# Designing a minibinder for a halobacterial PadR-like protein

Target sequence: MVNEDWQNSATDPVLRLLYEAGIAVSPGAITLNLQYQLERPPSRSTVTRAIEGLSDQGLITKMDPEKPYYTLTEEGEEYAEKNISV

Starting binder sequence: MDFKELREYVLEYVKKPSDKSIENIVEVQKELKEEFGLDEEYAKKIIEMVRERRKIFIGIISFIDMAKQKVSDKEEAEKDIKELYEAFKSN

Modelled complex:
């Protein structure tokens, strides 16, 4: 469910995946994992926009600024535990 | 090089989980890391995740996605990923 301008249908799935993974994951790998985990997976473009929104909110960040691997920030971990642990 | 050996060992693990089958997967991942010149720090984190049996499917998919950036036939790599996923769902 989308509640804010920065969110879309992939926001919660991406957040959940990164929380469960416990490591940084690339946009391509995120998309592929969701394609096989979900009955109605988001498109690659929807995933990309969710990543941008999560990054803009400080909930995810690149493991290394020069590499396209995203991981949860401390704030992102807290957000995930509050919003997707159900 | 292709991902046949990795796929074979992952399928063996899915069918009969064991310390040996995990070790086989880890060994192939280390060989591929060196052969493709993968990101050392990131690849090591994925390999450790697999060794500890933490979210193996996520680890394998992430590893293959990273490695496919180094191969000329990305469609073949994606086909291998799909085959691995189907094996996980079947077992």
């Amino acid at each position: 469910m989308v509640n804010e301008d920065w969110q879309n249908s992939a926001t919660d799935p991406v957040l959940r995946l990164l929380y469960e993974a416990g490591i940084a994951v690339s946009p391509g790998a995120i998309t592929l994992n969701l394609q096989y985990q979900l009955e109605r997976p988001p498109s690659r473009s929807t995933v990309t926009r969710a990543i941008e929104g999560l990054s803009d909110q400080g909930l995810i960040t690149k493991m290394d600024p020069e590499k396209p691997y995203y991981t949860l920030t401390e704030e992102g971990e807290e957000y995930a535990e509050k919003n997707i642990s159900v | 090089m292709d991902f046949k050996e990795l796929r074979e060992y992952v399928l063996e693990y899915v069918k009969k989980p064991s310390d040996k089958s995990i070790e086989n997967i880890v060994e192939v991942q280390k060989e591929l890391k060196e052969e493709f010149g993968l990101d050392e720090e990131y690849a090591k984190k994925i390999i450790e995740m697999v060794r500890e049996r933490r979210k193996i499917f996520i680890g394998i998919i992430s590893f293959i996605d990273m490695a496919k950036q180094k191969v000329s036939d990305k469609e073949e790599a994606e086909k291998d990923i799909k085959e691995l996923y189907e094996a996980f769902k079947s077992n």

The target is a PadR-like family transcriptional regulator from Halobacteria, and the binder has 91 residues. The site includes the target's helical residues L17, A21, A29, L32, N33 and Y36, and its loop residues I23, V25, S26, M63, K67 and Y69. All structures and outcomes here are computational estimates, not measurements.

Each variant is built on the template, meaning the best design so far. Target residues are identified as such, and all others belong to the binder.

## M66E+Y85F

Problem: Does M66E+Y85F reduce the binder's predicted hold on the target?

Solution: Yes, the predicted hold is reduced. Y85 packs against target Y36 and hydrogen-bonds to its backbone, while M66 grazes target Y69. The variant has no reliable pose, so neither replacement can be singled out. The starting design remains the template.

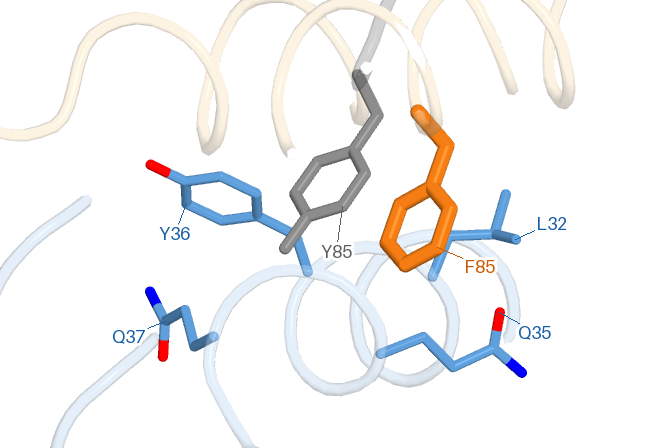
Y85F beside target L32, Q35, Y36 and Q37, with the old side chain gray, the new one orange and target residues blue. Dashes in these pictures mark polar contacts in a single prediction; the discussion ignores those that don't recur across predictions.

## D39Q+K45Q+F57L

Problem: Does D39Q+K45Q+F57L compromise predicted binding relative to the template?

Solution: Yes, it does, and the variant is dropped. D39 forms a salt bridge with target K67, K45 brushes target M63, and F57 rests against target Y36. Neutral glutamine cannot keep the salt bridge, which may contribute, though the new contacts are uncertain.

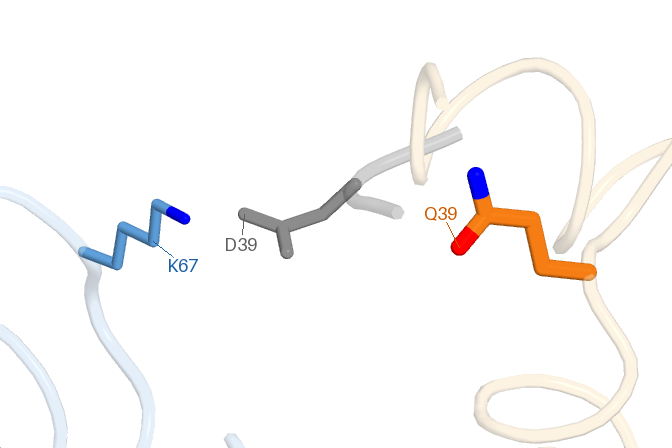
D39Q near target K67, overlaid on the template's pose.

## Y42V+K55V

Problem: Is Y42V+K55V a gain, a loss or neutral for predicted binding?

Solution: A loss, so the template stands. Y42 hydrogen-bonds to the backbone of target A24 and lies against target A24, M63 and Y69, while K55 meets target E20. The shorter valines may lack the reach, but no dependable pose confirms this.

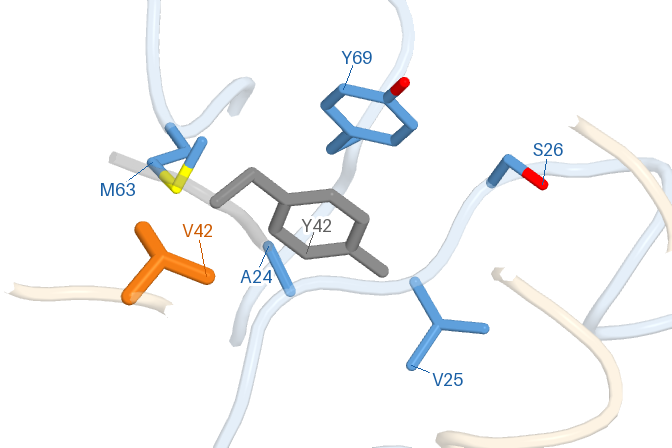
Y42V near target A24, M63 and Y69, overlaid on the template's pose.

## Y42F

Problem: Would you call Y42F a gain or a loss for predicted binding?

Solution: A predicted loss, and it is discarded. Phenylalanine keeps the ring but lacks the hydroxyl, and the pose becomes uncertain. This suggests that the hydrogen bond to target A24 matters in this particular template.

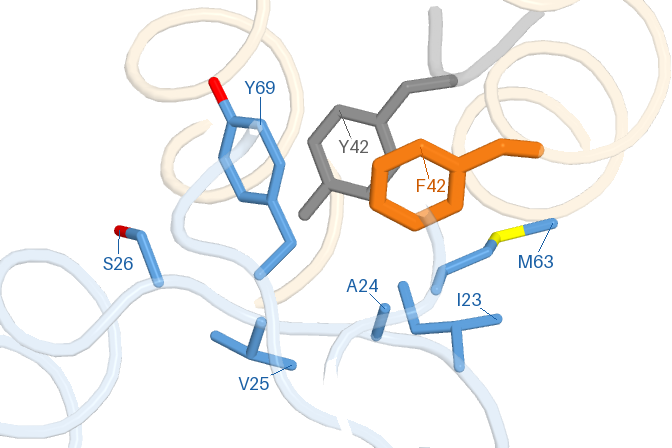
Y42F beside target A24, M63 and Y69.

## M49A+D65S+K68M

Problem: Does M49A+D65S+K68M loosen the modelled hold?

Solution: Yes, the modelled hold loosens, and the template stays. M49 contacts target I23, D65 hydrogen-bonds to target S26, and K68 skims target L32. Shortening residues 49 and 65 could sacrifice their contacts, although the variant cannot be placed reliably.

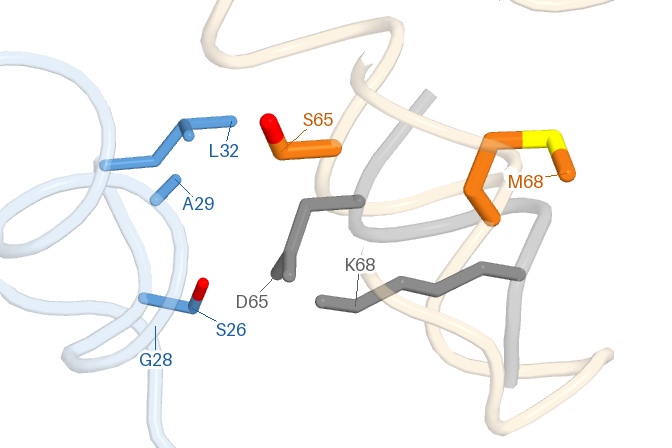
D65S+K68M beside target S26, G28, A29 and L32.

## K45Y+D65N

Problem: Does K45Y+D65N compromise computed binding?

Solution: Yes, it does, and neither replacement is kept. D65 sits against target G28 and A29 as well as bonding to target S26. Asparagine is similar in size but neutral, so charge may matter here. With no clear pose, the bulky Y45 is equally suspect.

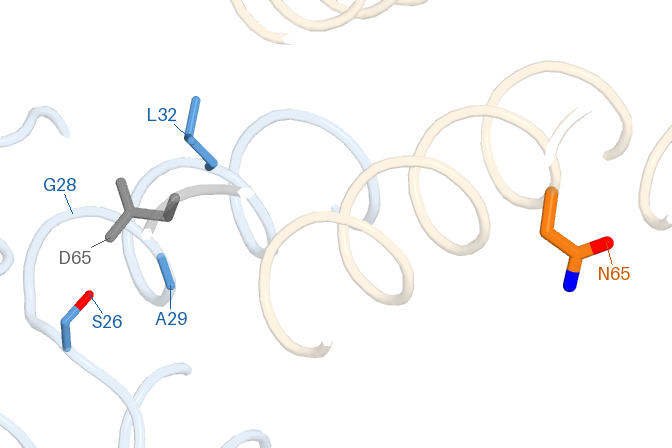
D65N near target S26, G28 and A29, overlaid on the template's pose.

## K45R+Y85E

Problem: How should K45R+Y85E be labelled for predicted binding: gain, loss or neutral?

Solution: Loss, leaving the template unchanged. K45R preserves the charge at a marginal contact, whereas Y85E puts an acid where a ring lay against target Y36. Poorer hydrophobic packing is a plausible cause, but the new arrangement is unresolved.

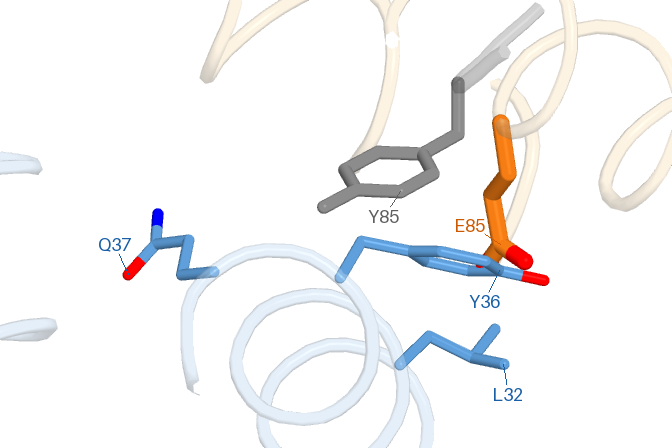
Y85E near target L32, Y36 and Q37, overlaid on the template's pose.

## K45F+M49A+Y85R

Problem: In your view, is K45F+M49A+Y85R a gain or a loss for modelled binding?

Solution: A modelled loss, so it is set aside. Alanine offers target I23 less surface than methionine, and arginine brings a charge to the position facing target Y36. Either could hurt, as could F45, and no trustworthy pose distinguishes them.

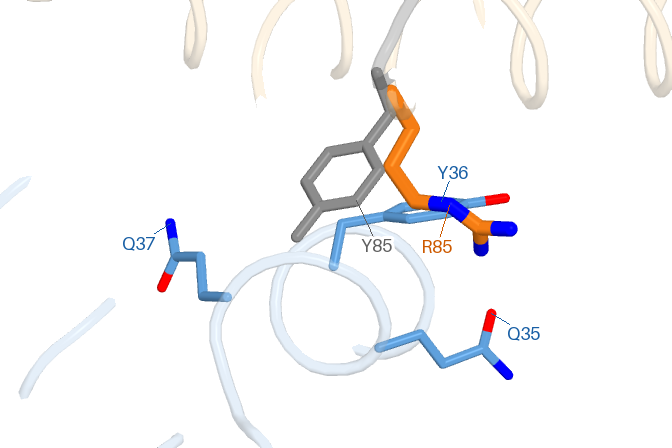
Y85R near target Q35, Y36 and Q37, overlaid on the template's pose.

## M49W+I61S

Problem: Does M49W+I61S weaken the predicted grip?

Solution: Yes, the predicted grip weakens, and the template is retained. I61 nestles against target L32 and N33, which small, polar serine would probably cover poorly. Tryptophan might also crowd target I23, though the variant's placement is uncertain.

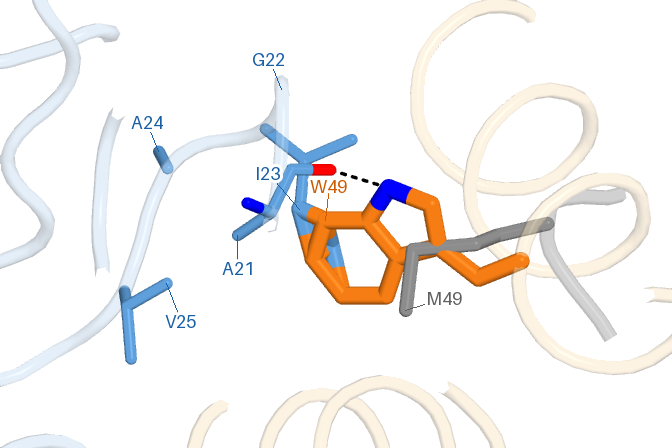
M49W beside target A21, I23 and V25.

## Y42D+I58P

Problem: Does Y42D+I58P compromise expected binding?

Solution: Yes, it does, and the pair is dropped. I58, in helix 4, covers target L17 and A21. Proline may distort that helix, while aspartate removes the ring facing target M63 and Y69. No convincing pose emerges.

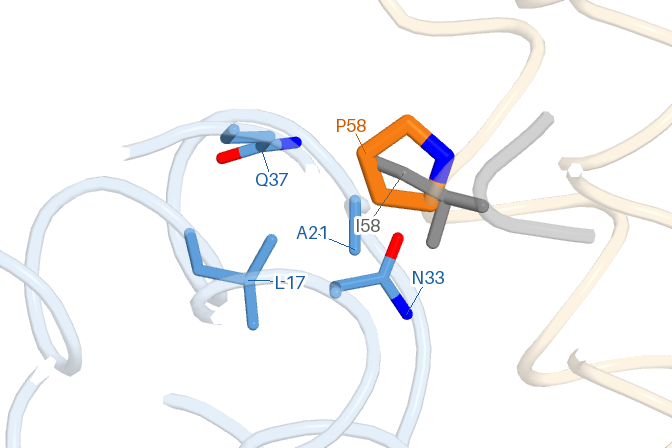
I58P beside target L17, A21, N33 and Q37.

## D39N+Y42R

Problem: For computed binding, is D39N+Y42R a gain, a loss or neutral?

Solution: A loss, so the template holds. The pair removes the acid partnering target K67 and adds a positive charge near that loop. Unfavorable electrostatics could follow, but there is no reliable pose to check.

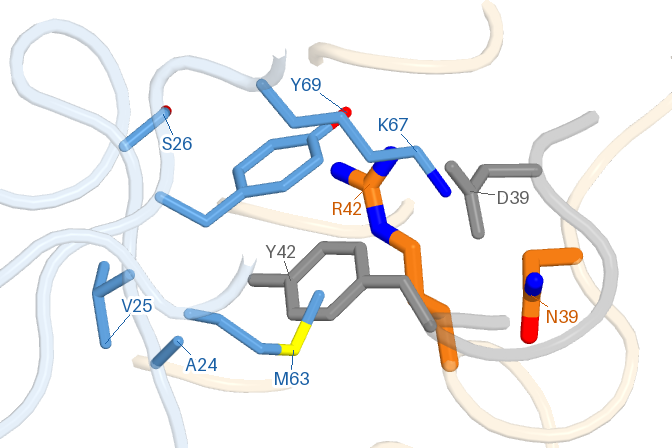
D39N+Y42R near target M63, K67 and Y69, overlaid on the template's pose.

## Y42F+I58S

Problem: Would you judge Y42F+I58S a gain or a loss for predicted binding?

Solution: A predicted loss, and it is not adopted. Serine would offer little hydrophobic surface to target L17 and A21. However, the pose is uncertain and Y42F is unfavorable alone, so the cost of I58S is unknown.

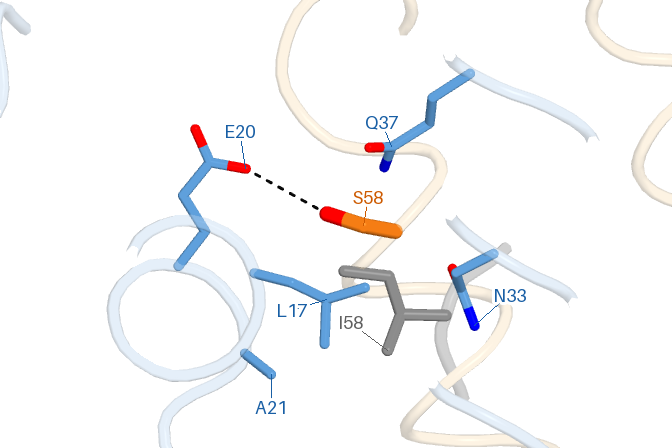
I58S beside target L17, E20 and A21.

## Y42I+F57R

Problem: Does Y42I+F57R reduce the predicted hold?

Solution: No, the predicted hold becomes firmer, and this variant becomes the template. Of tyrosine's contacts, I42 keeps only target Y69, while R57 gives up packing against target Y36 and just grazes target N33. Elsewhere, M66 now packs against target Y69, Y85 against target L32, and K89 against target Y36. The benefit may come from the binder settling differently, but neither replacement can be credited alone.

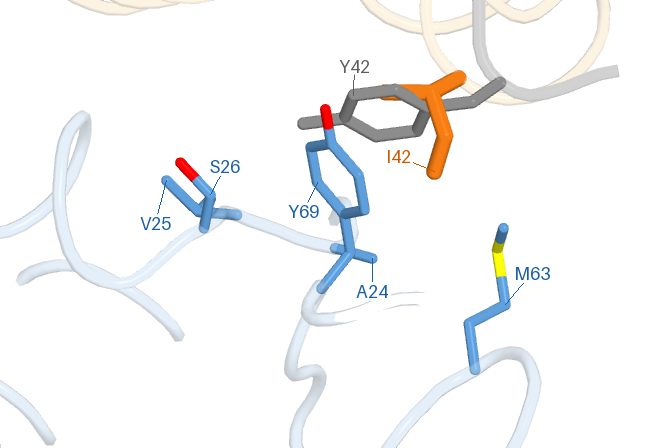
Y42I beside target A24, M63 and Y69.

## G59H

Problem: Does G59H compromise modelled binding relative to the new template?

Solution: Yes, severely, and it is rejected. G59 has no consistent target contact, and the histidine variant has no dependable pose. This template may be unable to accommodate the added bulk, though the contacts do not show why.

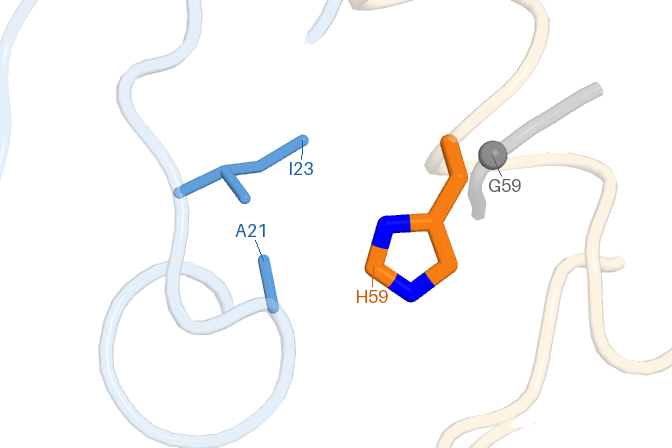
G59H beside target A21 and I23.

## I64L+M66L+Y85I

Problem: Is I64L+M66L+Y85I a gain, a loss or neutral for predicted binding?

Solution: A large gain, and all three replacements enter the template. I85 keeps tyrosine's packing with target L32 and Y36 and adds target Q35. I81 regains target L32, and K89 hydrogen-bonds to the backbone of target Q35. L64 makes no steady contact, and L66 only brushes target Y69. Compact isoleucine may let helix 5 sit more snugly, although its effect is not isolated.

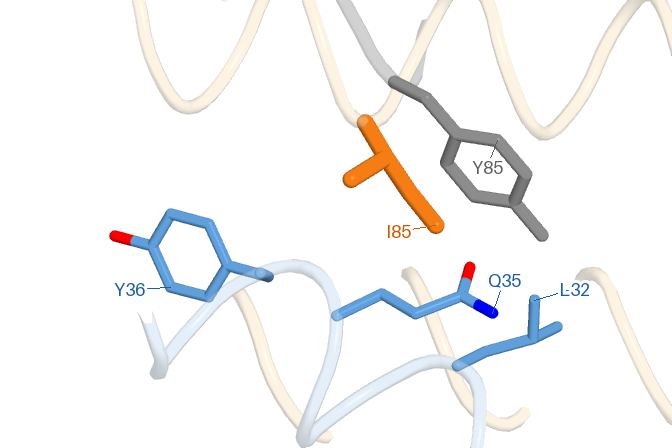
Y85I beside target L32, Q35 and Y36.

## G59H

Problem: Would you call G59H on this template a gain or a loss for predicted binding?

Solution: A predicted gain, and it is carried forward. Where glycine had no steady contact, H59 hydrogen-bonds to the backbone of target A21 and packs against target A21 and I23, while M49 loses target A21. The same replacement was strongly unfavorable before I64L+M66L+Y85I, so those changes presumably create a fit that accommodates the ring.

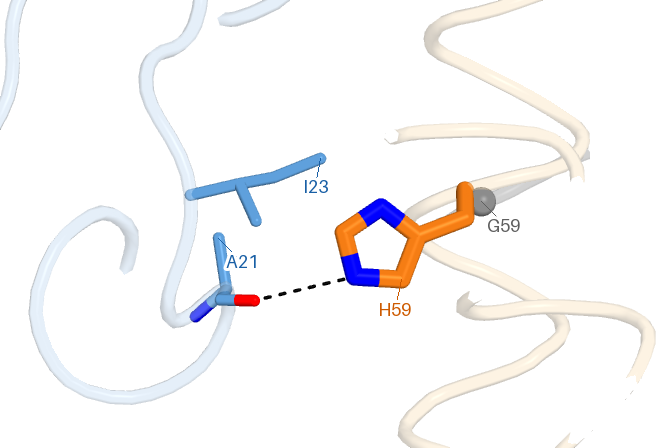
G59H beside target A21 and I23.

## L6F+S62I

Problem: Does L6F+S62I reduce the computed hold?

Solution: No, the computed hold becomes firmer, and both replacements are kept. Residue 62 trades a hydrogen bond with target N33 for hydrophobic packing against target V25 and A29. I58 gains contact with target E20 and N33, bonding to the latter through its own backbone. D39 loses packing with target K67, and R57 loses a hydrogen bond to target Y36. F6 has no steady target contact, so I62 is the likelier contributor, though F6 could act through the fold.

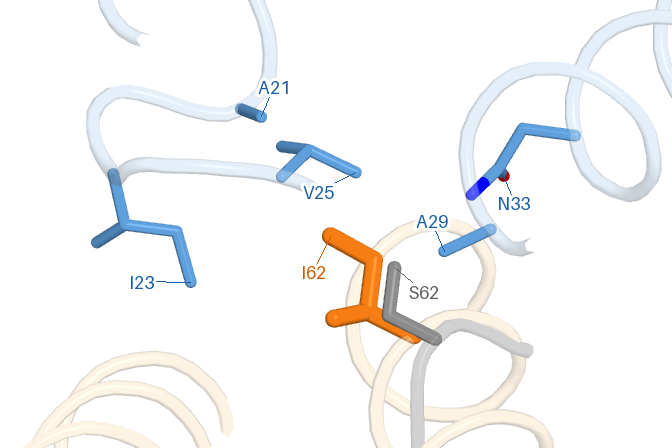
S62I beside target V25, A29 and N33.

## What the target wants

The best design carries L6F+Y42I+F57R+G59H+S62I+I64L+M66L+Y85I. It is predicted to bind far better than the start, with a confidently modelled interface.

Final sequence: MDFKEFREYVLEYVKKPSDKSIENIVEVQKELKEEFGLDEEIAKKIIEMVRERRKIRIHIIIFLDLAKQKVSDKEEAEKDIKELIEAFKSN

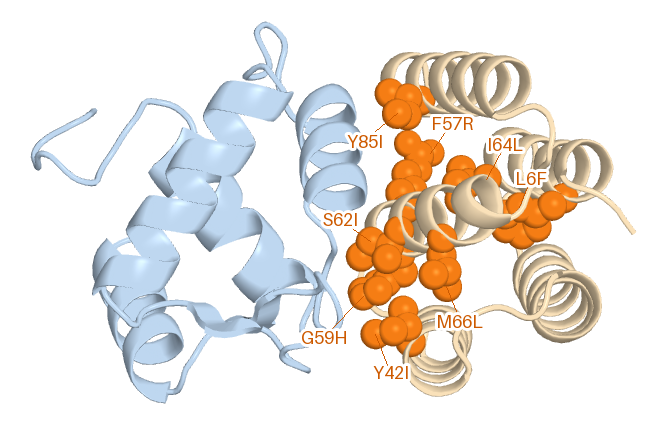
The final complex, with the target pale blue, the binder pale orange and side chains that differ from the start as orange spheres.

The predictions favor branched hydrophobic side chains at the heart of the interface. On helix 4, I58 covers target L17 and A21, I61 meets target L32, N33 and Y36, and I62 fits against target V25 and A29. On helix 5, I81 and I85 cover target L32, while I85, F88 and K89 join helix 4's R57 around target Y36.

Polar partners complete the modelled fit: D65 with target S26, H59 and K89 with the backbones of target A21 and Q35 respectively, and D39 in a salt bridge with target K67. Hydrophobic M49 and I42 cover the target's loops, at target I23 and at target M63 and Y69.

The predictions discourage neutralizing D39 or D65, placing serine at 58 or 61 or proline at 58, and charging position 85, although this evidence comes from combined replacements. They favor histidine at 59 only after other changes, so each replacement is best judged in the template that will carry it.